Designing a nanobody against a YCII-related protein

How can one binder satisfy both an acidic helix and a partly nonpolar sheet beside it? That is the problem posed by this site on a YCII-related domain-containing protein from Pseudomonadota. Nothing here is measured in a lab: every structure and outcome is a computed prediction.

Target sequence: MLYASFARVRPDKVDKLQAWLAELMRRRAEVLESFRQEGTREEQAYLLPDGQGFVLVHITDADDSDQANAAYETSSLPIDIEHHAMLEECLAERLPLRPSYRCTAAGD

Starting nanobody: QVQLVESGGGSVQAGGSLRLSCAASGSISGIRVMGWYRQAPGKQRELVAAITSKGNTNYADFVKGRFTISRDNAKNTVYLQMNSLKPEDTAVYYCKATEWEEGAMYFGRSYWGQGTQVTVSS

Co-folded model of the target and the binder:
């Protein structure tokens, strides 16, 4: 199932967050270990400009978002600890958006 | 605005037991996981045990069945029953609660208690 999360990026942290997203791509094996804990199949992140700054758009394909979040929040993997710290430093307002439309062909 | 109030810490001899409590108050309807972390001097804070709002539990390997986390949903309180305590369990124990909205990933908001000291003497 696809899940999406949105947060404003602090204006002075955009470059730092972009560098972290690139670092995640280099550390693929560690990211896949985090995926196994979460039941995640795929994720993507976008830095969306909107005239006021940037919004981090995070899209995840996972079995269950509550299970995946619980695994992420209680993870002791170094990459997850670093990810928590980076998001805390770089993100400002979380934007509580929900799908206005959603359709899935999956039988689940 | 979530507040966490910890209690039950103290001093005990090796082999003894303690029960920690953490009561959550405020805007708590979004809290999805609560747990206990500990930090010994010179070490990083580490997970001890966590429990989801659905009752699923996660324990650190060093617990080895000695500790049990439980939740009273009516009181919005989690407990950590710590048995067979060892000097190595000496640390400040922190309660953590994390909220997220339905369908959100990674952007959860975490709240921490002030910590309660657990001291296990040999």
């Amino acid at each position: 199932m696809l899940y999406a999360s949105f947060a404003r990026v602090r204006p002075d942290k955009v470059d730092k967050l972009q560098a972290w997203l690139a670092e995640l791509m280099r550390r693929r094996a560690e990211v896949l270990e985090s995926f196994r804990q979460e039941g995640t199949r795929e994720e993507q992140a976008y830095l969306l400009p909107d005239g006021q700054g940037f919004v981090l758009v995070h899209i995840t394909d996972a079995d269950d978002s509550d299970q995946a979040n619980a695994a992420y929040e209680t993870s002791s993997l170094p990459i997850d600890i670093e990810h928590h710290a980076m998001l805390e430093e770089c993100l400002a307002e979380r934007l509580p958006l929900r799908p206005s439309y959603r359709c899935t062909a999956a039988g689940d | 605005q979530v507040q966490l109030v910890e209690s039950g810490g103290g001093s005990v001899q090796a082999g003894g037991s303690l029960r920690l409590s953490c009561a959550a108050s405020g805007s708590i309807s979004g809290i999805r996981v609560m747990g206990w972390y500990r930090q010994a001097p010179g070490k990083q804070r580490e997970l001890v045990a966590a429990i989801t709002s659905k009752g699923n539990t996660n324990y650190a390997d060093f617990v080895k069945g000695r500790f049990t986390i439980s939740r009273d949903n009516a009181k919005n309180t989690v407990y950590l029953q710590m048995n067979s305590l060892k000097p190595e369990d000496t640390a400040v124990y922190y309660c953590k609660a994390t909220e997220w909205e339905e369908g959100a990933m990674y952007f959860g908001r975490s709240y921490w208690g002030q910590g309660t000291q657990v001291t296990v003497s040999s």

Numbering runs sequentially along each chain, without an antibody scheme. Replacements are always in the binder, and each variant is built on and compared with the reference, the best design so far.

Binder R32 in CDR1 forms a salt bridge with target D66, while M105 in CDR3 rests on target Y3, T60, S65 and A68. R32K with M105I: keep or toss?

Prediction: Either; binding is unaffected. Lysine preserves the bridge and isoleucine covers the same patch. The reference stays.

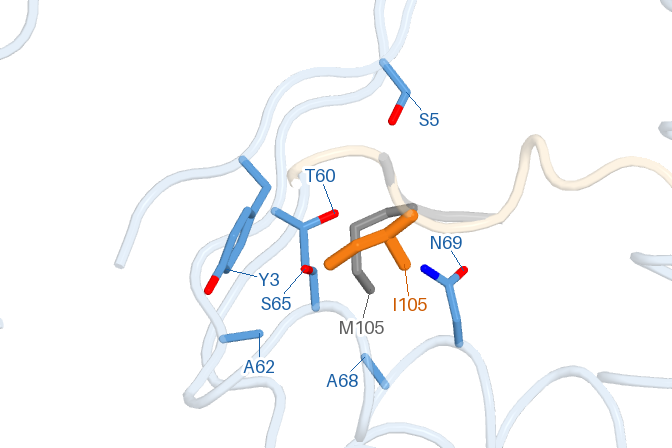
M105I near target Y3, T60, S65 and A68, with the old side chain gray, the new one orange and target residues blue. In every panel, a dashed line is a polar contact in that particular model; the text follows the consensus of the predictions, so the two can differ.

Binder A104 in CDR3 offers only a backbone hydrogen bond to target N69. Is it correct that A104F, with M105I on the Y3 patch, outperforms the reference?

Prediction: Correct, and both are carried forward. The ring lies against target S5, P96, L97 and R98, while I105 keeps methionine's contacts. The added nonpolar burial probably helps.

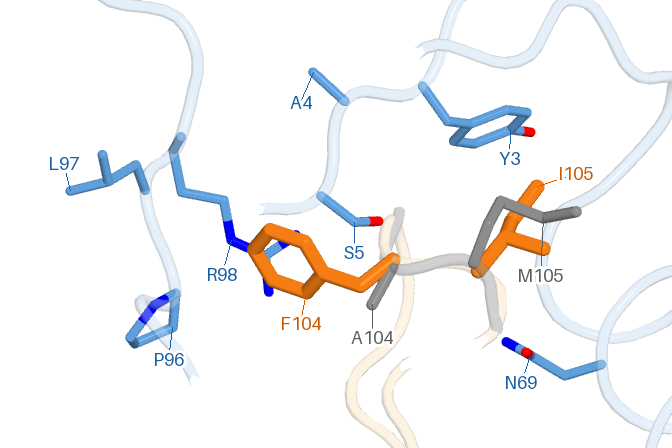
A104F and M105I near target Y3, S5, P96, L97 and R98.

Suppose F104A alone took that ring off target S5, P96, L97 and R98. What would happen?

Prediction: Binding would probably weaken. Only the backbone bond to target N69 remains. Since I105 is still present, this credits the earlier gain to phenylalanine.

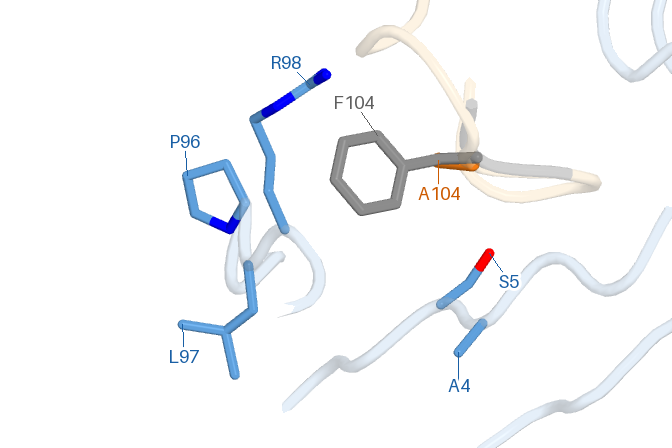
F104A near target S5, P96, L97 and R98.

Binder Y106 in CDR3 hydrogen-bonds to target E38 and E43 and nestles against H58 and Y72. True or false: Y106S binds less tightly?

Prediction: True. Serine merely grazes target S5 and N69. It has a hydroxyl, but seems too short to reach the acids or fill the space.

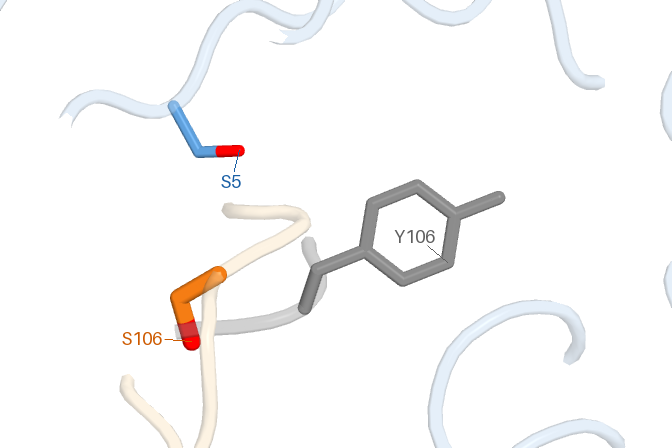
Y106S near target S5, with the old binder laid onto the new pose.

Binder F104 covers the target's P96 loop, and F107 in CDR3 sits among target F6, A7, L56, H58, L87 and L91. What does F104N with F107Y do?

Prediction: It weakens binding. Asparagine gives up the ring's packing, and tyrosine loses target H58 and a backbone bond to R94. Added polarity may suit neither spot, but the effects are not separated.

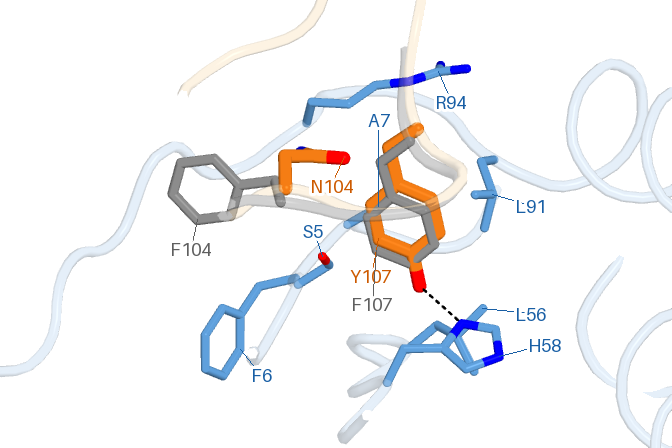
F104N and F107Y, with target F6, L56, H58 and L91.

Y106V replaces the tyrosine that reaches target E38, E43, H58 and Y72. Keep or toss?

Prediction: Toss; binding worsens. Valine still meets target H58 and Y72 but cannot bond to the acids, and binder F107 loses target L87. Valine may be too small here.

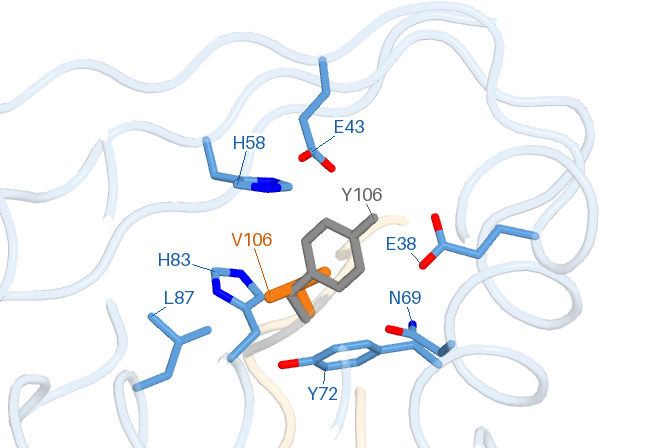
Y106V near target E38, E43, H58 and Y72.

Binder E101 in CDR3 pairs with target R98. Is it correct that E101P outperforms the reference?

Prediction: Incorrect; performance is on par, so E101 stays. Proline trades the salt bridge for contact with target P96, suggesting that the charge is dispensable.

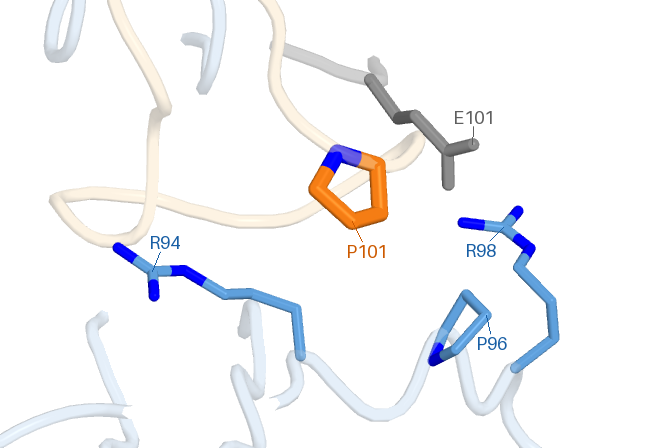
E101P near target R94, P96 and R98.

Binder N58 in CDR2 touches target T74 and hydrogen-bonds to its backbone. Suppose N58K were introduced: what would happen?

Prediction: Binding would likely improve, and this becomes the reference. Lysine bonds to both the backbone and side chain of target T74, and binder K54 gains a bridge to target D66. A longer, positive donor plausibly suits the end of this acidic helix.

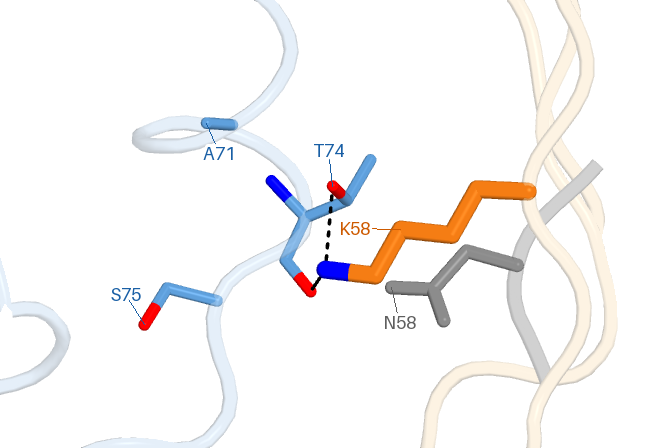
N58K near target A71, T74 and S75.

Binder W100 in CDR3 bonds to target D66 and leans on N69, while F107 fills the pocket around target L56. True or false: W100G with F107M binds less tightly?

Prediction: True, by a wide margin. Glycine makes no lasting contact, and methionine misses target A7 and L87. Losing two aromatic anchors is the likely cause, though their shares are unknown.

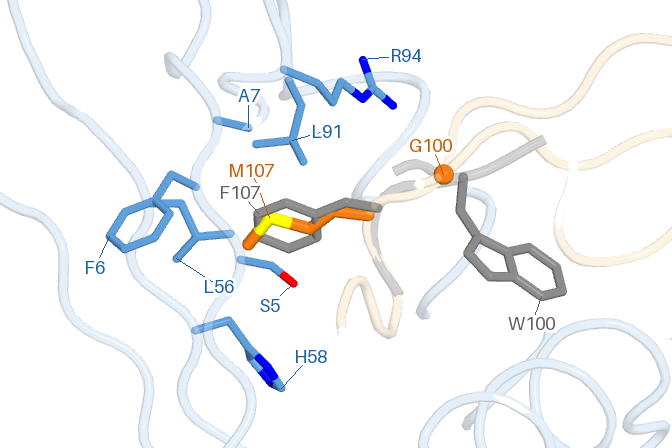
W100G and F107M, with target F6, A7, L56 and L91.

Binder F104 now spans target A4, S5, F6, L95 and P96. What does F104L do?

Prediction: It weakens binding. Of those partners, leucine retains only P96. Being nonpolar is apparently not enough without reach.

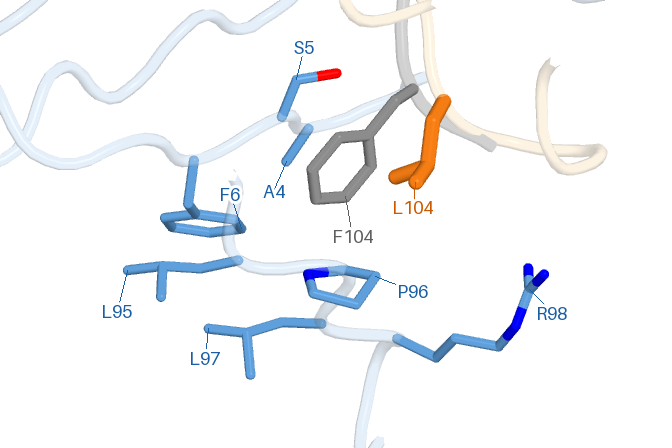
F104L near target A4, S5, F6, L95 and P96.

Binder K96, at the base of CDR3, forms a salt bridge with target E73 and bonds to its backbone. K96Y: keep or toss?

Prediction: Toss; binding worsens. Tyrosine only brushes target E73, probably leaving that acid short of a positive partner.

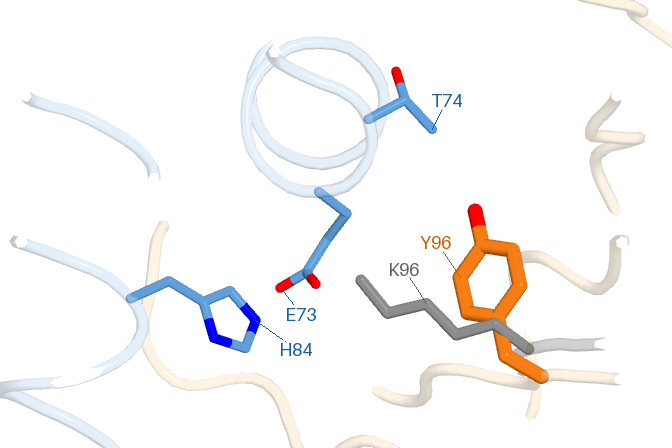
K96Y near target E73, T74 and H84.

Y106L again replaces the tyrosine facing target E38, E43, H58 and Y72. Is it correct that it outperforms the reference?

Prediction: Incorrect; it is on par, and Y106 stays. Leucine contacts target H58 and Y72 without bonding to the acids. Valine had the same partners yet fared worse, so filling the space may matter more than those bonds.

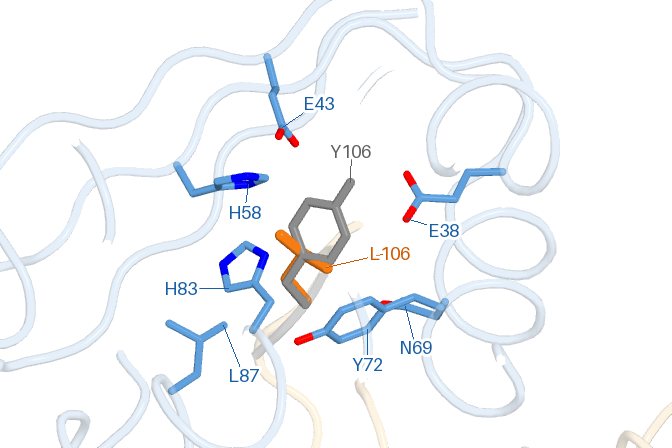
Y106L near target E38, E43, H58 and Y72.

Binder A50 in CDR2 skims target T74, and E101 now rests on target P96. Suppose A50P and E101P came together: what would happen?

Prediction: Binding would probably weaken. The prolines contact target T74 and P96, but binder R32 and K54 lose target D66, and framework Y37 loses target E73. E101P was neutral earlier, so suspicion falls on P50, which may distort its strand.

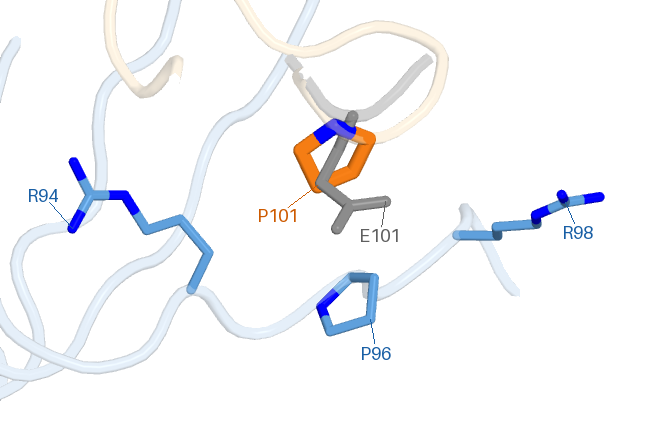
E101P near target R94, P96 and R98.

F104M replaces the ring spanning target A4, S5, F6, L95 and P96. True or false: it binds less tightly?

Prediction: False; binding is roughly equal, and F104 stays. Methionine reaches target S5, R94 and P96. Its length may supply the coverage that alanine and leucine lack.

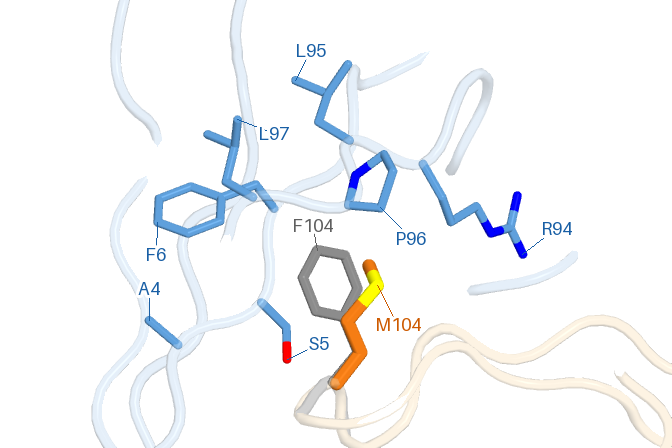
F104M near target S5, R94, L95 and P96.

Binder K58 holds target T74, and K96 pairs with target E73. What does K58N with K96E do?

Prediction: It weakens binding greatly. Asparagine drops the bond to the target T74 side chain, undoing an earlier gain, and glutamate puts a negative charge beside target E73. Repulsion probably compounds the loss.

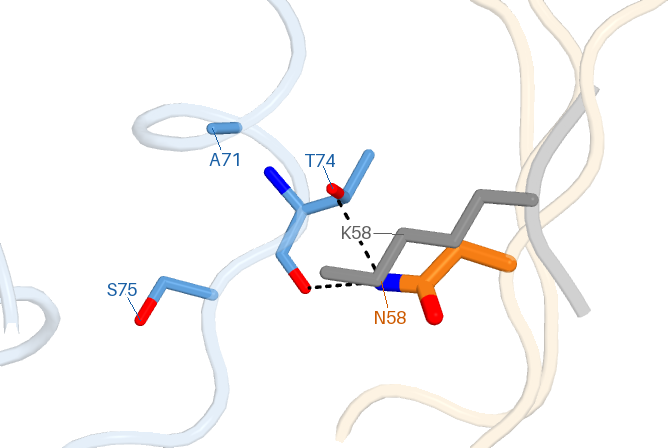
K58N near target A71, T74 and S75.

Binder V33 in CDR1 now makes only glancing contact with target E73. V33L: keep or toss?

Prediction: Keep; binding improves, giving a new reference. Leucine settles against target E73, its extra carbon likely closing a gap. Even a charged side chain has a nonpolar stem to pack against.

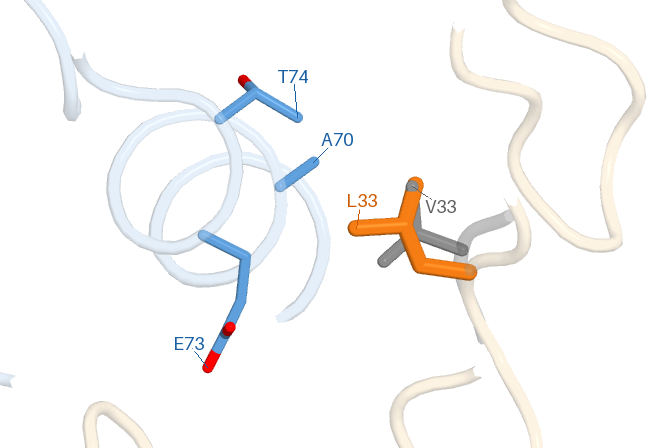
V33L near target A70, E73 and T74.

Binder K58 bonds to target T74, and F107 occupies the pocket lined by target L56, L87 and L91. Is it correct that K58S with F107Q outperforms the reference?

Prediction: Incorrect; it underperforms. Serine hardly reaches target T74. Glutamine bonds to the backbone of target F6 but loses all three leucines. Either replacement could be responsible.

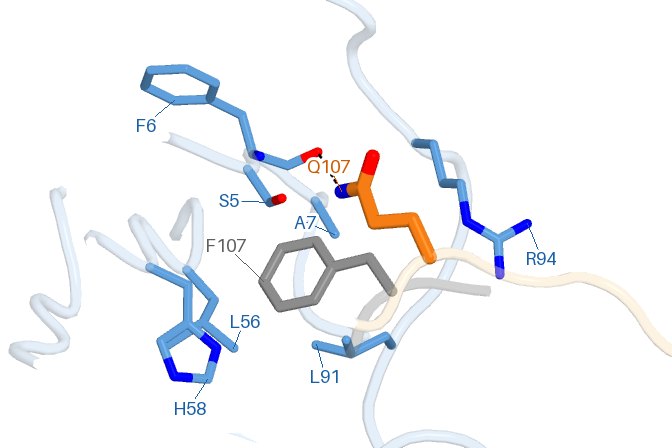
F107Q near target F6, A7, L56 and L91.

Suppose K58N and I105P replaced the lysine on target T74 and the isoleucine on target Y3, T60, S65 and A68. What would happen?

Prediction: Binding would probably weaken sharply. Asparagine keeps only a bond to target T74, proline touches S65 and N69 but leaves the rest of the patch, and binder R32 and K96 lose their salt bridges. Proline may reshape the loop, though it is not tested alone.

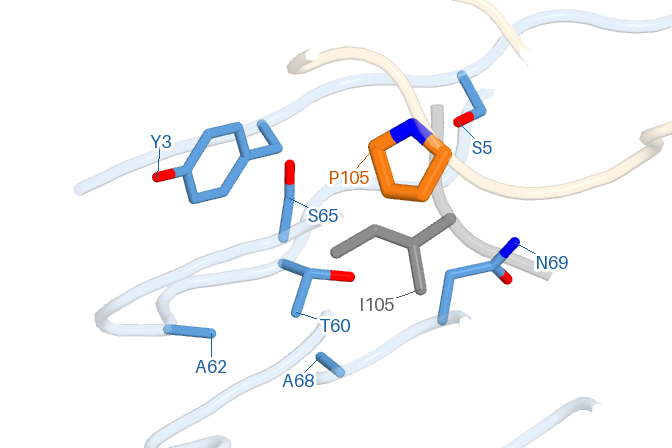
I105P near target Y3, T60, S65 and A68.

Binder G103 in CDR3 passes lightly over target Y3, A4, S5 and S65. True or false: G103L binds less tightly?

Prediction: True. Leucine gains packing against target Y3, so the contacts do not explain the decline. The loop may need glycine's flexibility.

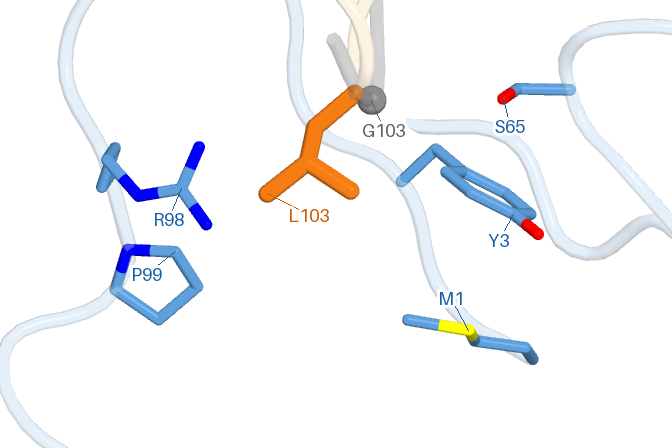
G103L near target M1, Y3, S65 and R98.

The best design carries V33L, N58K, A104F and M105I, and is predicted to bind far better than the starting nanobody.

Final sequence: QVQLVESGGGSVQAGGSLRLSCAASGSISGIRLMGWYRQAPGKQRELVAAITSKGNTKYADFVKGRFTISRDNAKNTVYLQMNSLKPEDTAVYYCKATEWEEGFIYFGRSYWGQGTQVTVSS

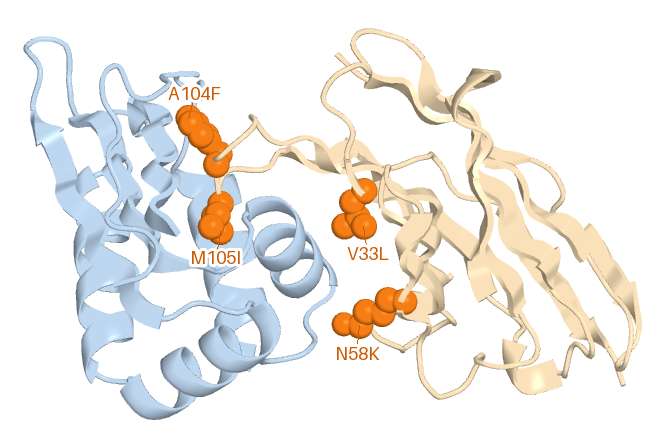
The whole final complex, with the target pale blue, the binder pale orange and side chains that differ from the start as orange spheres.

What does this target want from a binder? On the sheet side, the predictions favor nonpolar bulk across CDR3: phenylalanine or methionine at 104, isoleucine or methionine at 105, and tyrosine or leucine at 106. They also support retaining F107 in its pocket and W100 on the helix, although these were only replaced alongside other residues. Along the helix, they favor positive residues at 32 and 96 for target D66 and E73, lysine at 58 for target T74, and leucine at 33 against target E73. They disfavor small side chains at 104 and 106, leucine at 103 or 104, and losing the positive charge at 96. Less certainly, they argue against polar residues at 104 or 107 and proline at 50 or 105.